The starting design is an antibody Fv against the thioredoxin domain of human endoplasmic reticulum resident protein 27.

Target sequence: EPTWLTDVPAAMEFIAATEVAVIGFFQDLEIPAVPILHSMVQKFPGVSFGISTDSEVLTHYNITGNTICLFRLVDNEQLNLEDEDIESIDATKLSRFIEINSLHMVTEYNPVTV

Starting design: VH: QVQLQESGPGLVKPSETLSLTCTVSGFSVKIYFLHWVRQAPGKGLEWLGVIYGDDNTVYNTPFTSRLTISVDTSKNQFSLKLSSVTAADTAVYYCARLSGSEPQHWGQGTLVTVSS VL: EIVLTQSPDFQSVTPKEKVTITCRASQSVNSKLHWYQQKPDQSPKLLIKHATTLESGIPSRFSGSGSGTDFTLTINSLEAEDAATYYCQQSSQYPYTFGQGTKLEIK

In silico complex, binder last:
Amino acid sequence: EPTWLTDVPAAMEFIAATEVAVIGFFQDLEIPAVPILHSMVQKFPGVSFGISTDSEVLTHYNITGNTICLFRLVDNEQLNLEDEDIESIDATKLSRFIEINSLHMVTEYNPVTV
Amino acid sequence: QVQLQESGPGLVKPSETLSLTCTVSGFSVKIYFLHWVRQAPGKGLEWLGVIYGDDNTVYNTPFTSRLTISVDTSKNQFSLKLSSVTAADTAVYYCARLSGSEPQHWGQGTLVTVSS
Amino acid sequence: EIVLTQSPDFQSVTPKEKVTITCRASQSVNSKLHWYQQKPDQSPKLLIKHATTLESGIPSRFSGSGSGTDFTLTINSLEAEDAATYYCQQSSQYPYTFGQGTKLEIK
Repeated sequence: EPTWLTDVPAAMEFIAATEVAVIGFFQDLEIPAVPILHSMVQKFPGVSFGISTDSEVLTHYNITGNTICLFRLVDNEQLNLEDEDIESIDATKLSRFIEINSLHMVTEYNPVTV
Repeated sequence: QVQLQESGPGLVKPSETLSLTCTVSGFSVKIYFLHWVRQAPGKGLEWLGVIYGDDNTVYNTPFTSRLTISVDTSKNQFSLKLSSVTAADTAVYYCARLSGSEPQHWGQGTLVTVSS
Repeated sequence: EIVLTQSPDFQSVTPKEKVTITCRASQSVNSKLHWYQQKPDQSPKLLIKHATTLESGIPSRFSGSGSGTDFTLTINSLEAEDAATYYCQQSSQYPYTFGQGTKLEIK
């Protein structure tokens, strides 16, 4: 189960406590992205999954629609899937988004010969 | 017109699996969030879980190990299985479409009694 | 999980009176609070959605108010057919939760 983030301090602590956090910021729960996000929790045990529908939390992160954000602690990056991507989301697209962006820093540190 | 109707055995023995089917008409089970809610005799309403599409489910925490909600799109039905039942699972079970932005629709409910 | 606490649990009322039922949430649900009526041997019936919006087909004597954690259902000029149990429900988080119910009876 994703962690419910009900206020801004809770969301900030959640993001700071993990190497990779994936958070759904949603206006309403009856959108396909919500159960799809729930299904990812067991697929990525090294990723911390959060969810929020709290209006103050969404405002703090400048969320105006439905968004899934990936936060990386190593480089403080935030990567978003927004409205159109959320409307067409499926388990494959979300899995790929998480895989690509949670491993990005590992790939950059691997030695590569020309 | 939208209709939901629960069906299944009214009596289930302890430790067995409670199995119910909701038959839906007037809309496709594939494109709506579909809920199960129960009510023990003389008690309040308890949300059990929701399904969207074939296998996107969220279950109420006490039920995560015992509850399965599934969809059969070819029959336009969705179902509930609750394993290892006890007398505490005796209730009226409702299937429902609970969207706040669209008209809600509830089944009539079916009583399931768990008894030896 | 979000706990919804209704008050009162039970109220015996005279027709034509104004009735007020409250629902308090253990944390903010914004406006995602809904009110239901349930008569014996019937499924719940949605009365008010999103705290204040009257559902189509529901008499205008029903109204809702509140946001955040404190919500009120009001029945102006109670009618005999309003004898029922009333529930609030939140949809701001899974699991969805209901209040414990308020039973209204006619004197």

All structures and binding effects here are computed, and none is measured. Binder residues carry H: or L: for the heavy or light chain, target residues have no prefix, and numbering is sequential along each chain.

On the heavy side, H:F33 lies against E30, I31, P32 and P35, and H:H35 hydrogen-bonds to E30. In CDR-H2, H:Y52, H:N56 and H:V58 meet the helical residues P32, P35 and H38, respectively. On the light side, L:N30, L:K32 and L:S92 form hydrogen bonds around Q27, T53 and S55, while L:Q93 and L:Y94 sit by W4.

## Mutant 1: L:Q93M

L:Q93M is predicted to weaken binding, so the starting design remains the incumbent. In CDR-L3, methionine rests on W4 as glutamine does, and L:Y94 gains packing there, but L:N30 loses its hydrogen bond to the T53 backbone. The more hydrophobic side chain may shift the light chain's fit.

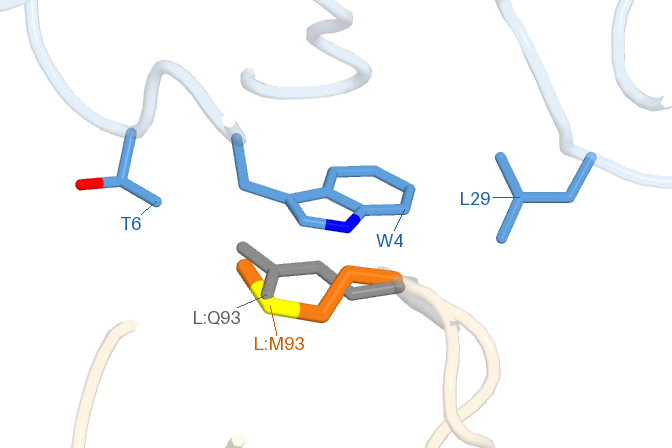
L:Q93M beside W4, T6 and L29, with the old side chain gray, the new one orange and target residues blue. The close-ups each come from a single predicted structure, whose polar contacts are dashed; some don't hold up in repeat predictions, and the text doesn't count them.

## Mutant 2: L:K32R/L:S92V

With L:K32R/L:S92V, predicted affinity decreases sharply. In the incumbent, L:K32 of CDR-L1 hydrogen-bonds to the Q27 backbone, and the L:S92 backbone in CDR-L3 bonds to T53. The mutant cannot be placed reliably on the target. Both replacements are bulkier and may crowd this polar patch, but neither can be blamed individually.

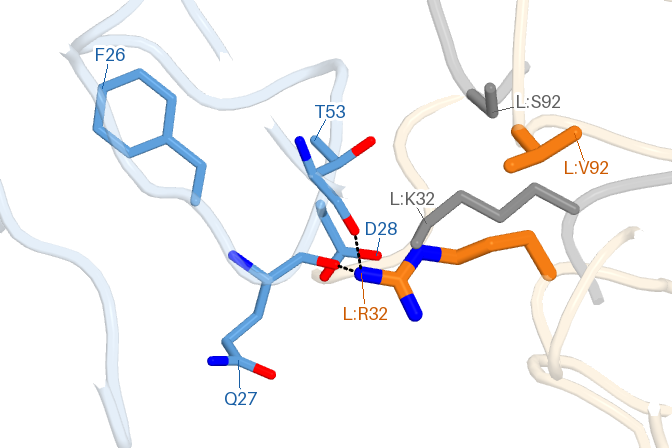
L:K32R/L:S92V with target residues F26, Q27, D28 and T53.

## Mutant 3: H:Y52L/H:N56S

The H:Y52L/H:N56S mutant is predicted to bind far more weakly. It shrinks the side chains that rest on P32 and P35, which might leave the prolines poorly covered. No dependable binding geometry emerges, so the new contacts are unknown.

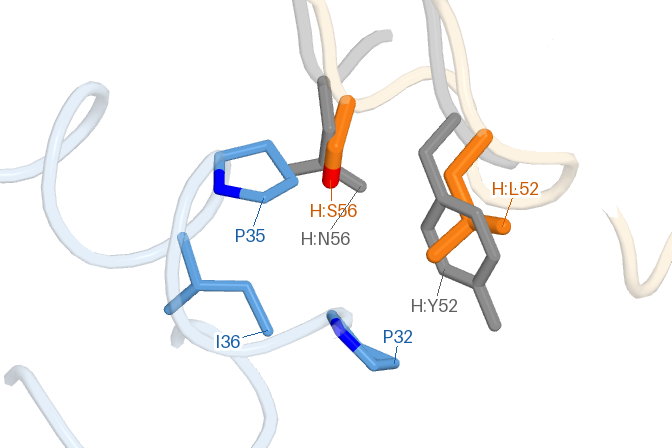
H:Y52L/H:N56S near P32, P35 and I36.

## Mutant 4: H:V58I/L:N30S

H:V58I/L:N30S is predicted to strengthen binding slightly, and this mutant becomes the incumbent. Isoleucine, one carbon larger than valine, keeps the H38 contact and also reaches P35. In CDR-L1, serine gives up asparagine's hydrogen bonds to T53 and S55 and only grazes that stretch. Added packing may outweigh the polar loss, though the edits are not tested separately.

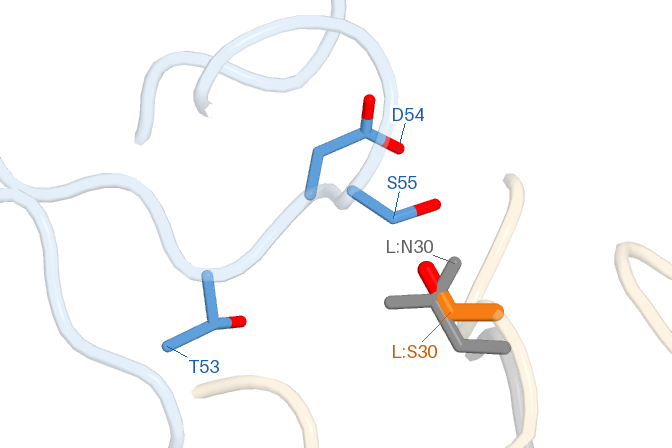
L:N30S beside T53, D54 and S55.

## Mutant 5: H:N56F

After H:N56F the modelled interaction gets much stronger, and the edit joins the incumbent. Asparagine packs only against P35, whereas phenylalanine spans P35 and H38. A flat aromatic face suits both proline and histidine rings, which probably explains the gain. Across the interface, L:S30 also picks up a hydrogen bond to the S55 backbone.

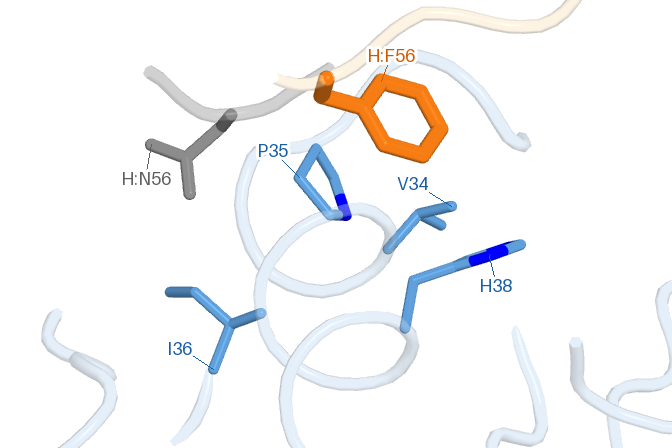
H:N56F with V34, P35, I36 and H38.

## Mutant 6: L:S92I

L:S92I is predicted to be harmful and is dropped. The backbone hydrogen bond to T53 survives and isoleucine adds contact with D54, while L:K32 trades a hydrogen bond to the T53 backbone for simple packing. A branched hydrocarbon may be a poor neighbour for an aspartate that prefers water or polar partners.

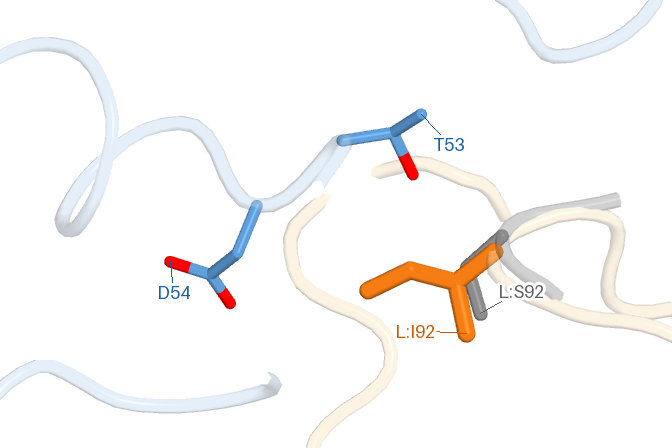
L:S92I next to T53 and D54.

## Mutant 7: H:I31S/L:S91D

With H:I31S/L:S91D, predicted affinity increases slightly, and both edits are carried forward. Neither residue at H:31, in CDR-H1, keeps a steady contact with the target. L:S91 only brushes L29, and its replacement puts a negative charge near the similarly charged D28. L:K32 also loses its bond to the T53 backbone. These contacts do not explain the gain.

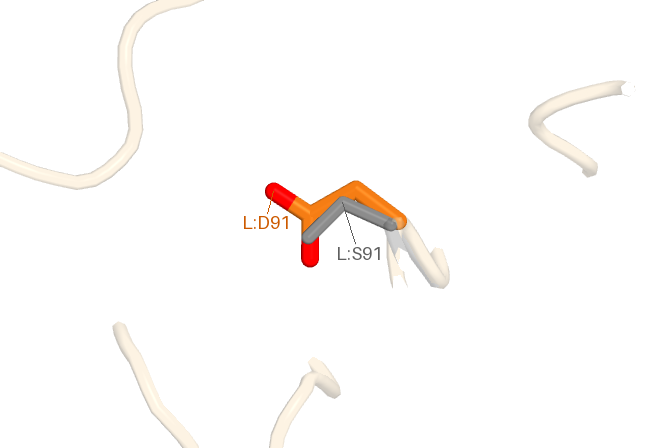
L:S91D, with no target residue near enough to be drawn.

## Mutant 8: H:G100S/L:K32N

H:G100S/L:K32N leaves predicted affinity about the same, so the incumbent stands. In CDR-H3, serine makes only marginal contact with D28, as glycine does. Asparagine replaces lysine's bond to the Q27 backbone with hydrogen bonds to T53, including its backbone. The close approach of L:D91 to D28 also disappears, without evident net benefit.

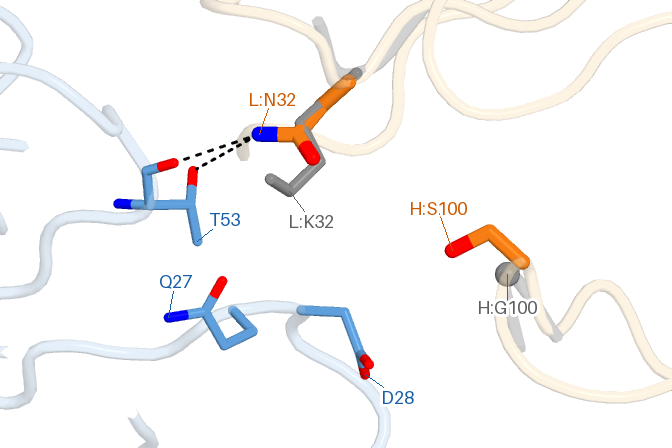
H:G100S/L:K32N with Q27, D28 and T53.

## Mutant 9: L:D91L/L:Y96H

L:D91L/L:Y96H is predicted to weaken binding slightly. Leucine removes the like charge near D28 but hardly reaches L29. Histidine lies against E30 without the hydrogen bond that tyrosine supplies from CDR-L3. Although H:S99 gains a bond to E30, L:S28 loses one to D54. The lost bonds may account for the small cost, which cannot be assigned to either edit.

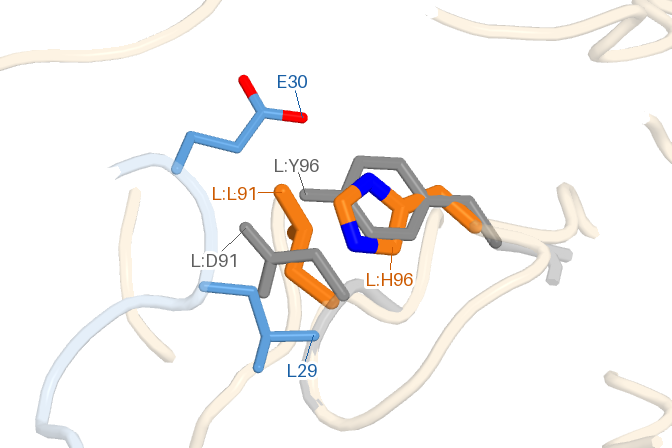
L:D91L/L:Y96H near L29 and E30.

## Mutant 10: L:K32N

Alone, L:K32N is predicted to be harmless but no real help, and it is not kept. The shorter amide again bonds to T53 in place of the Q27 backbone, while H:S99 gains a backbone bond to E30 and L:S92 a further bond to T53. The two polar arrangements appear roughly equivalent, so lysine's charge seems dispensable.

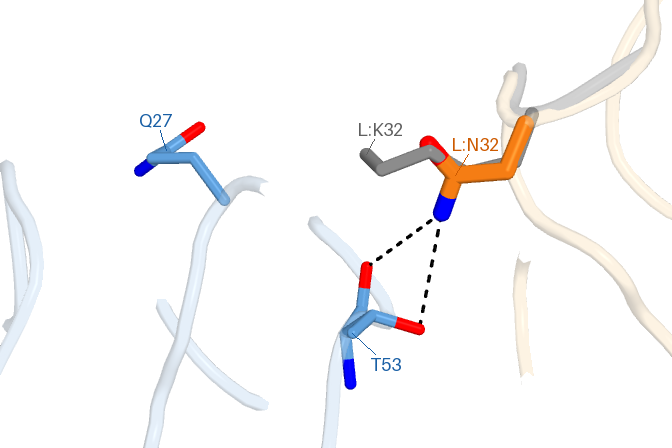
L:K32N with Q27 and T53.

## Mutant 11: L:S92F/L:Y94F

Under L:S92F/L:Y94F the modelled interaction gets far weaker. In the incumbent, the L:S92 backbone bonds to T53 and L:Y94 rests on W4 and L29. The mutant yields no trustworthy placement. Valine, isoleucine and phenylalanine at L:92 all accompany losses, suggesting that hydrophobic bulk fits badly there, although removing the L:Y94 hydroxyl may also contribute.

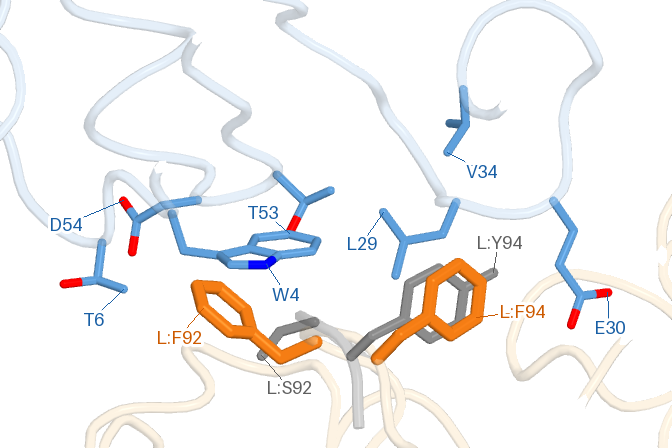
L:S92F/L:Y94F among target residues including W4, L29, T53 and D54.

## Mutant 12: H:Y52L

The H:Y52L mutant is predicted to bind about as tightly as the incumbent, which stays. Leucine keeps tyrosine's contact with P35 but not with P32, and L:S30 loses its bonds to S55. This tolerance hints that mutant 3 suffers from H:N56S or from the combination, though H:F56 may now cushion the change.

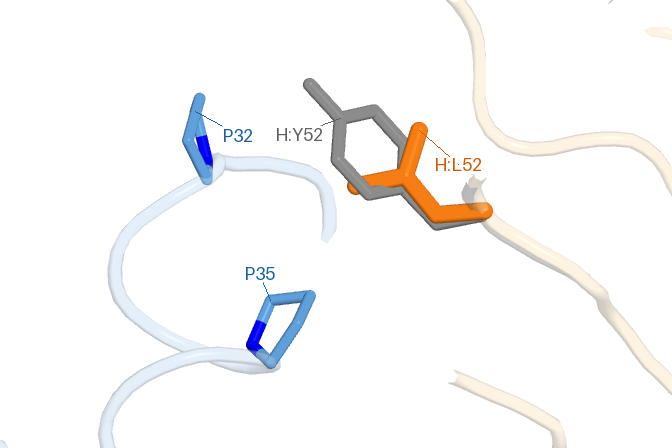
H:Y52L beside P32 and P35.

## Mutant 13: H:L98F/H:G100S

H:L98F/H:G100S has little effect on predicted affinity and is not retained. Phenylalanine only skims E30, like the leucine it replaces. Serine turns a marginal contact with D28 into a hydrogen bond, and L:D91 no longer sits close to that charge, but L:S28 loses its bond to D54. These changes may cancel.

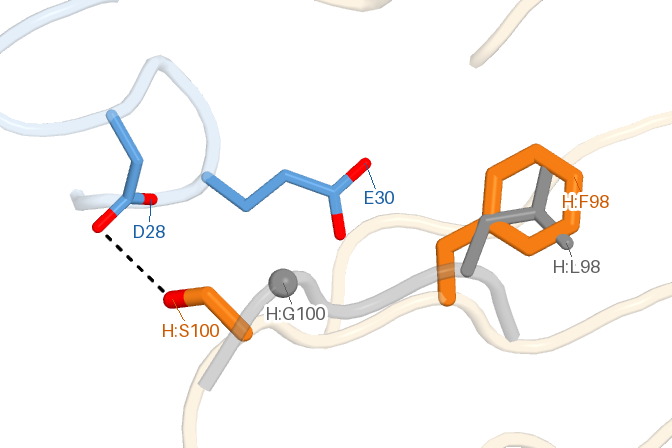
H:L98F/H:G100S with D28 and E30.

## Mutant 14: L:S30R/L:Q93E

L:S30R/L:Q93E is predicted to be very harmful. Serine lies against D54 and hydrogen-bonds to S55, whereas the long arginine bonds to Q27 and the T53 backbone. Glutamate keeps glutamine's packing on W4. L:K32 gains a salt bridge with D28, yet H:Y52 leaves P32 and L:S28 loses its bond to D54. The new bonds may come at the price of a poorer overall fit, and either added charge could be responsible.

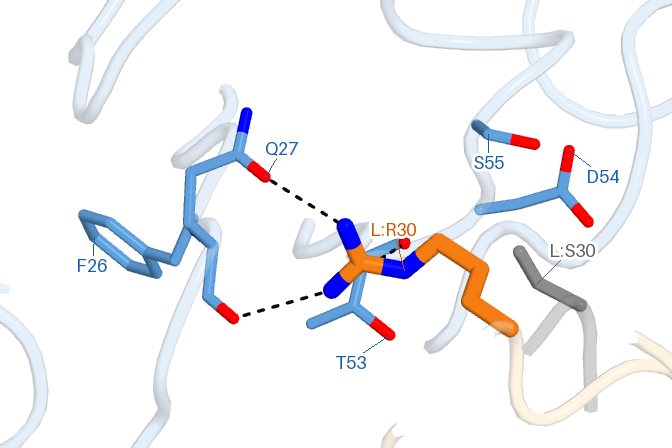
L:S30R with F26, Q27, T53, D54 and S55.

## Mutant 15: H:L98H/L:K32L

With H:L98H/L:K32L the modelled interaction is essentially unchanged, and the incumbent stays. Histidine meets E30 more fully than leucine does. At L:32, packing on T53 replaces the hydrogen bond to Q27, which suggests that this bond is not essential. Elsewhere, L:S30 loses its packing on D54 and L:D91 its proximity to D28.

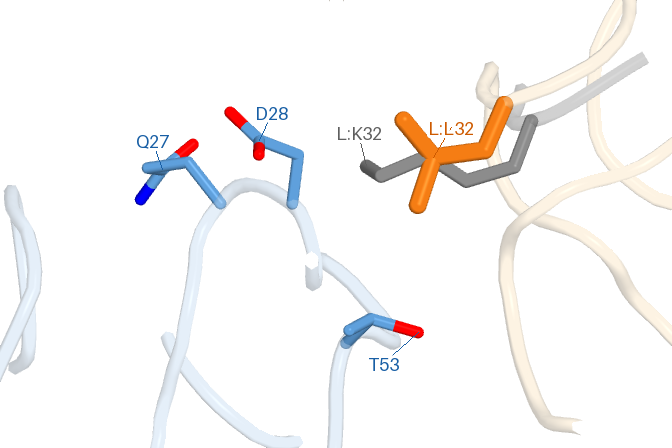
L:K32L near Q27, D28 and T53.

## Mutant 16: H:F56Y

H:F56Y is predicted to be neutral and is not adopted. Tyrosine covers P35 and H38 just as phenylalanine does, consistent with the ring being the useful feature. In the light chain, L:Q27 gains a hydrogen bond to T6 and L:K32 one to the T53 backbone, while L:S30 loses those to S55.

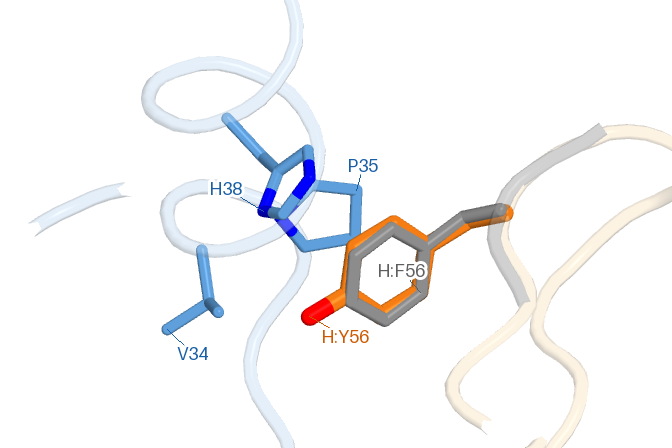
H:F56Y beside V34, P35 and H38.

## The best design and what the target wants

The best design is mutant 7, which carries H:I31S/H:N56F/H:V58I/L:N30S/L:S91D. It is predicted to bind far more tightly than the start, and its interface is modelled with confidence.

Final design: VH: QVQLQESGPGLVKPSETLSLTCTVSGFSVKSYFLHWVRQAPGKGLEWLGVIYGDDFTIYNTPFTSRLTISVDTSKNQFSLKLSSVTAADTAVYYCARLSGSEPQHWGQGTLVTVSS VL: EIVLTQSPDFQSVTPKEKVTITCRASQSVSSKLHWYQQKPDQSPKLLIKHATTLESGIPSRFSGSGSGTDFTLTINSLEAEDAATYYCQQDSQYPYTFGQGTKLEIK

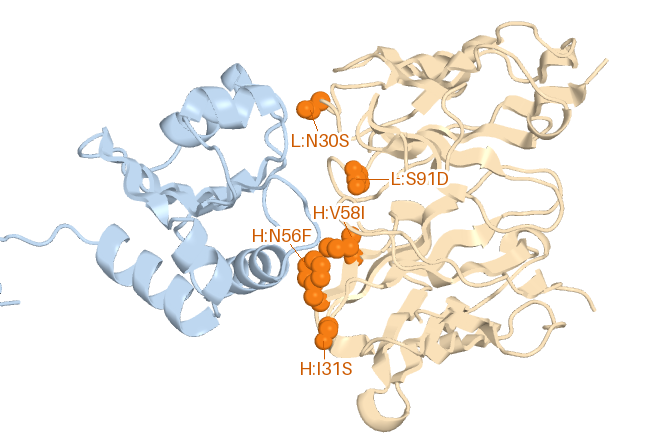
The whole final complex, with the target pale blue, the binder pale orange and side chains that differ from the start as orange spheres.

Above all, the predictions favor an aromatic ring at H:56, either phenylalanine or tyrosine, across P35 and H38. H:F33 and H:Y52 extend the cover over I31, P32 and P35, and leucine is tolerated at H:52 alongside H:F56. H:H35 and L:Y96 supply hydrogen bonds to E30, while L:Q93 and L:Y94 lie against W4.

Along T53 to S55, the predictions favor small polar residues, with serine at L:30 and L:92. L:32, H:98 and H:100 accept the alternatives tried without clear gain. Support for H:I58, L:S30, H:S31 and L:D91 over the starting residues is modest and comes only from paired edits.

The changes to avoid are hydrophobic bulk at L:92, methionine at L:93, the L:S30R/L:Q93E pair, and shrinking H:52 and H:56 together. Extra hydrogen bonds alone are a poor guide to predicted affinity at this site.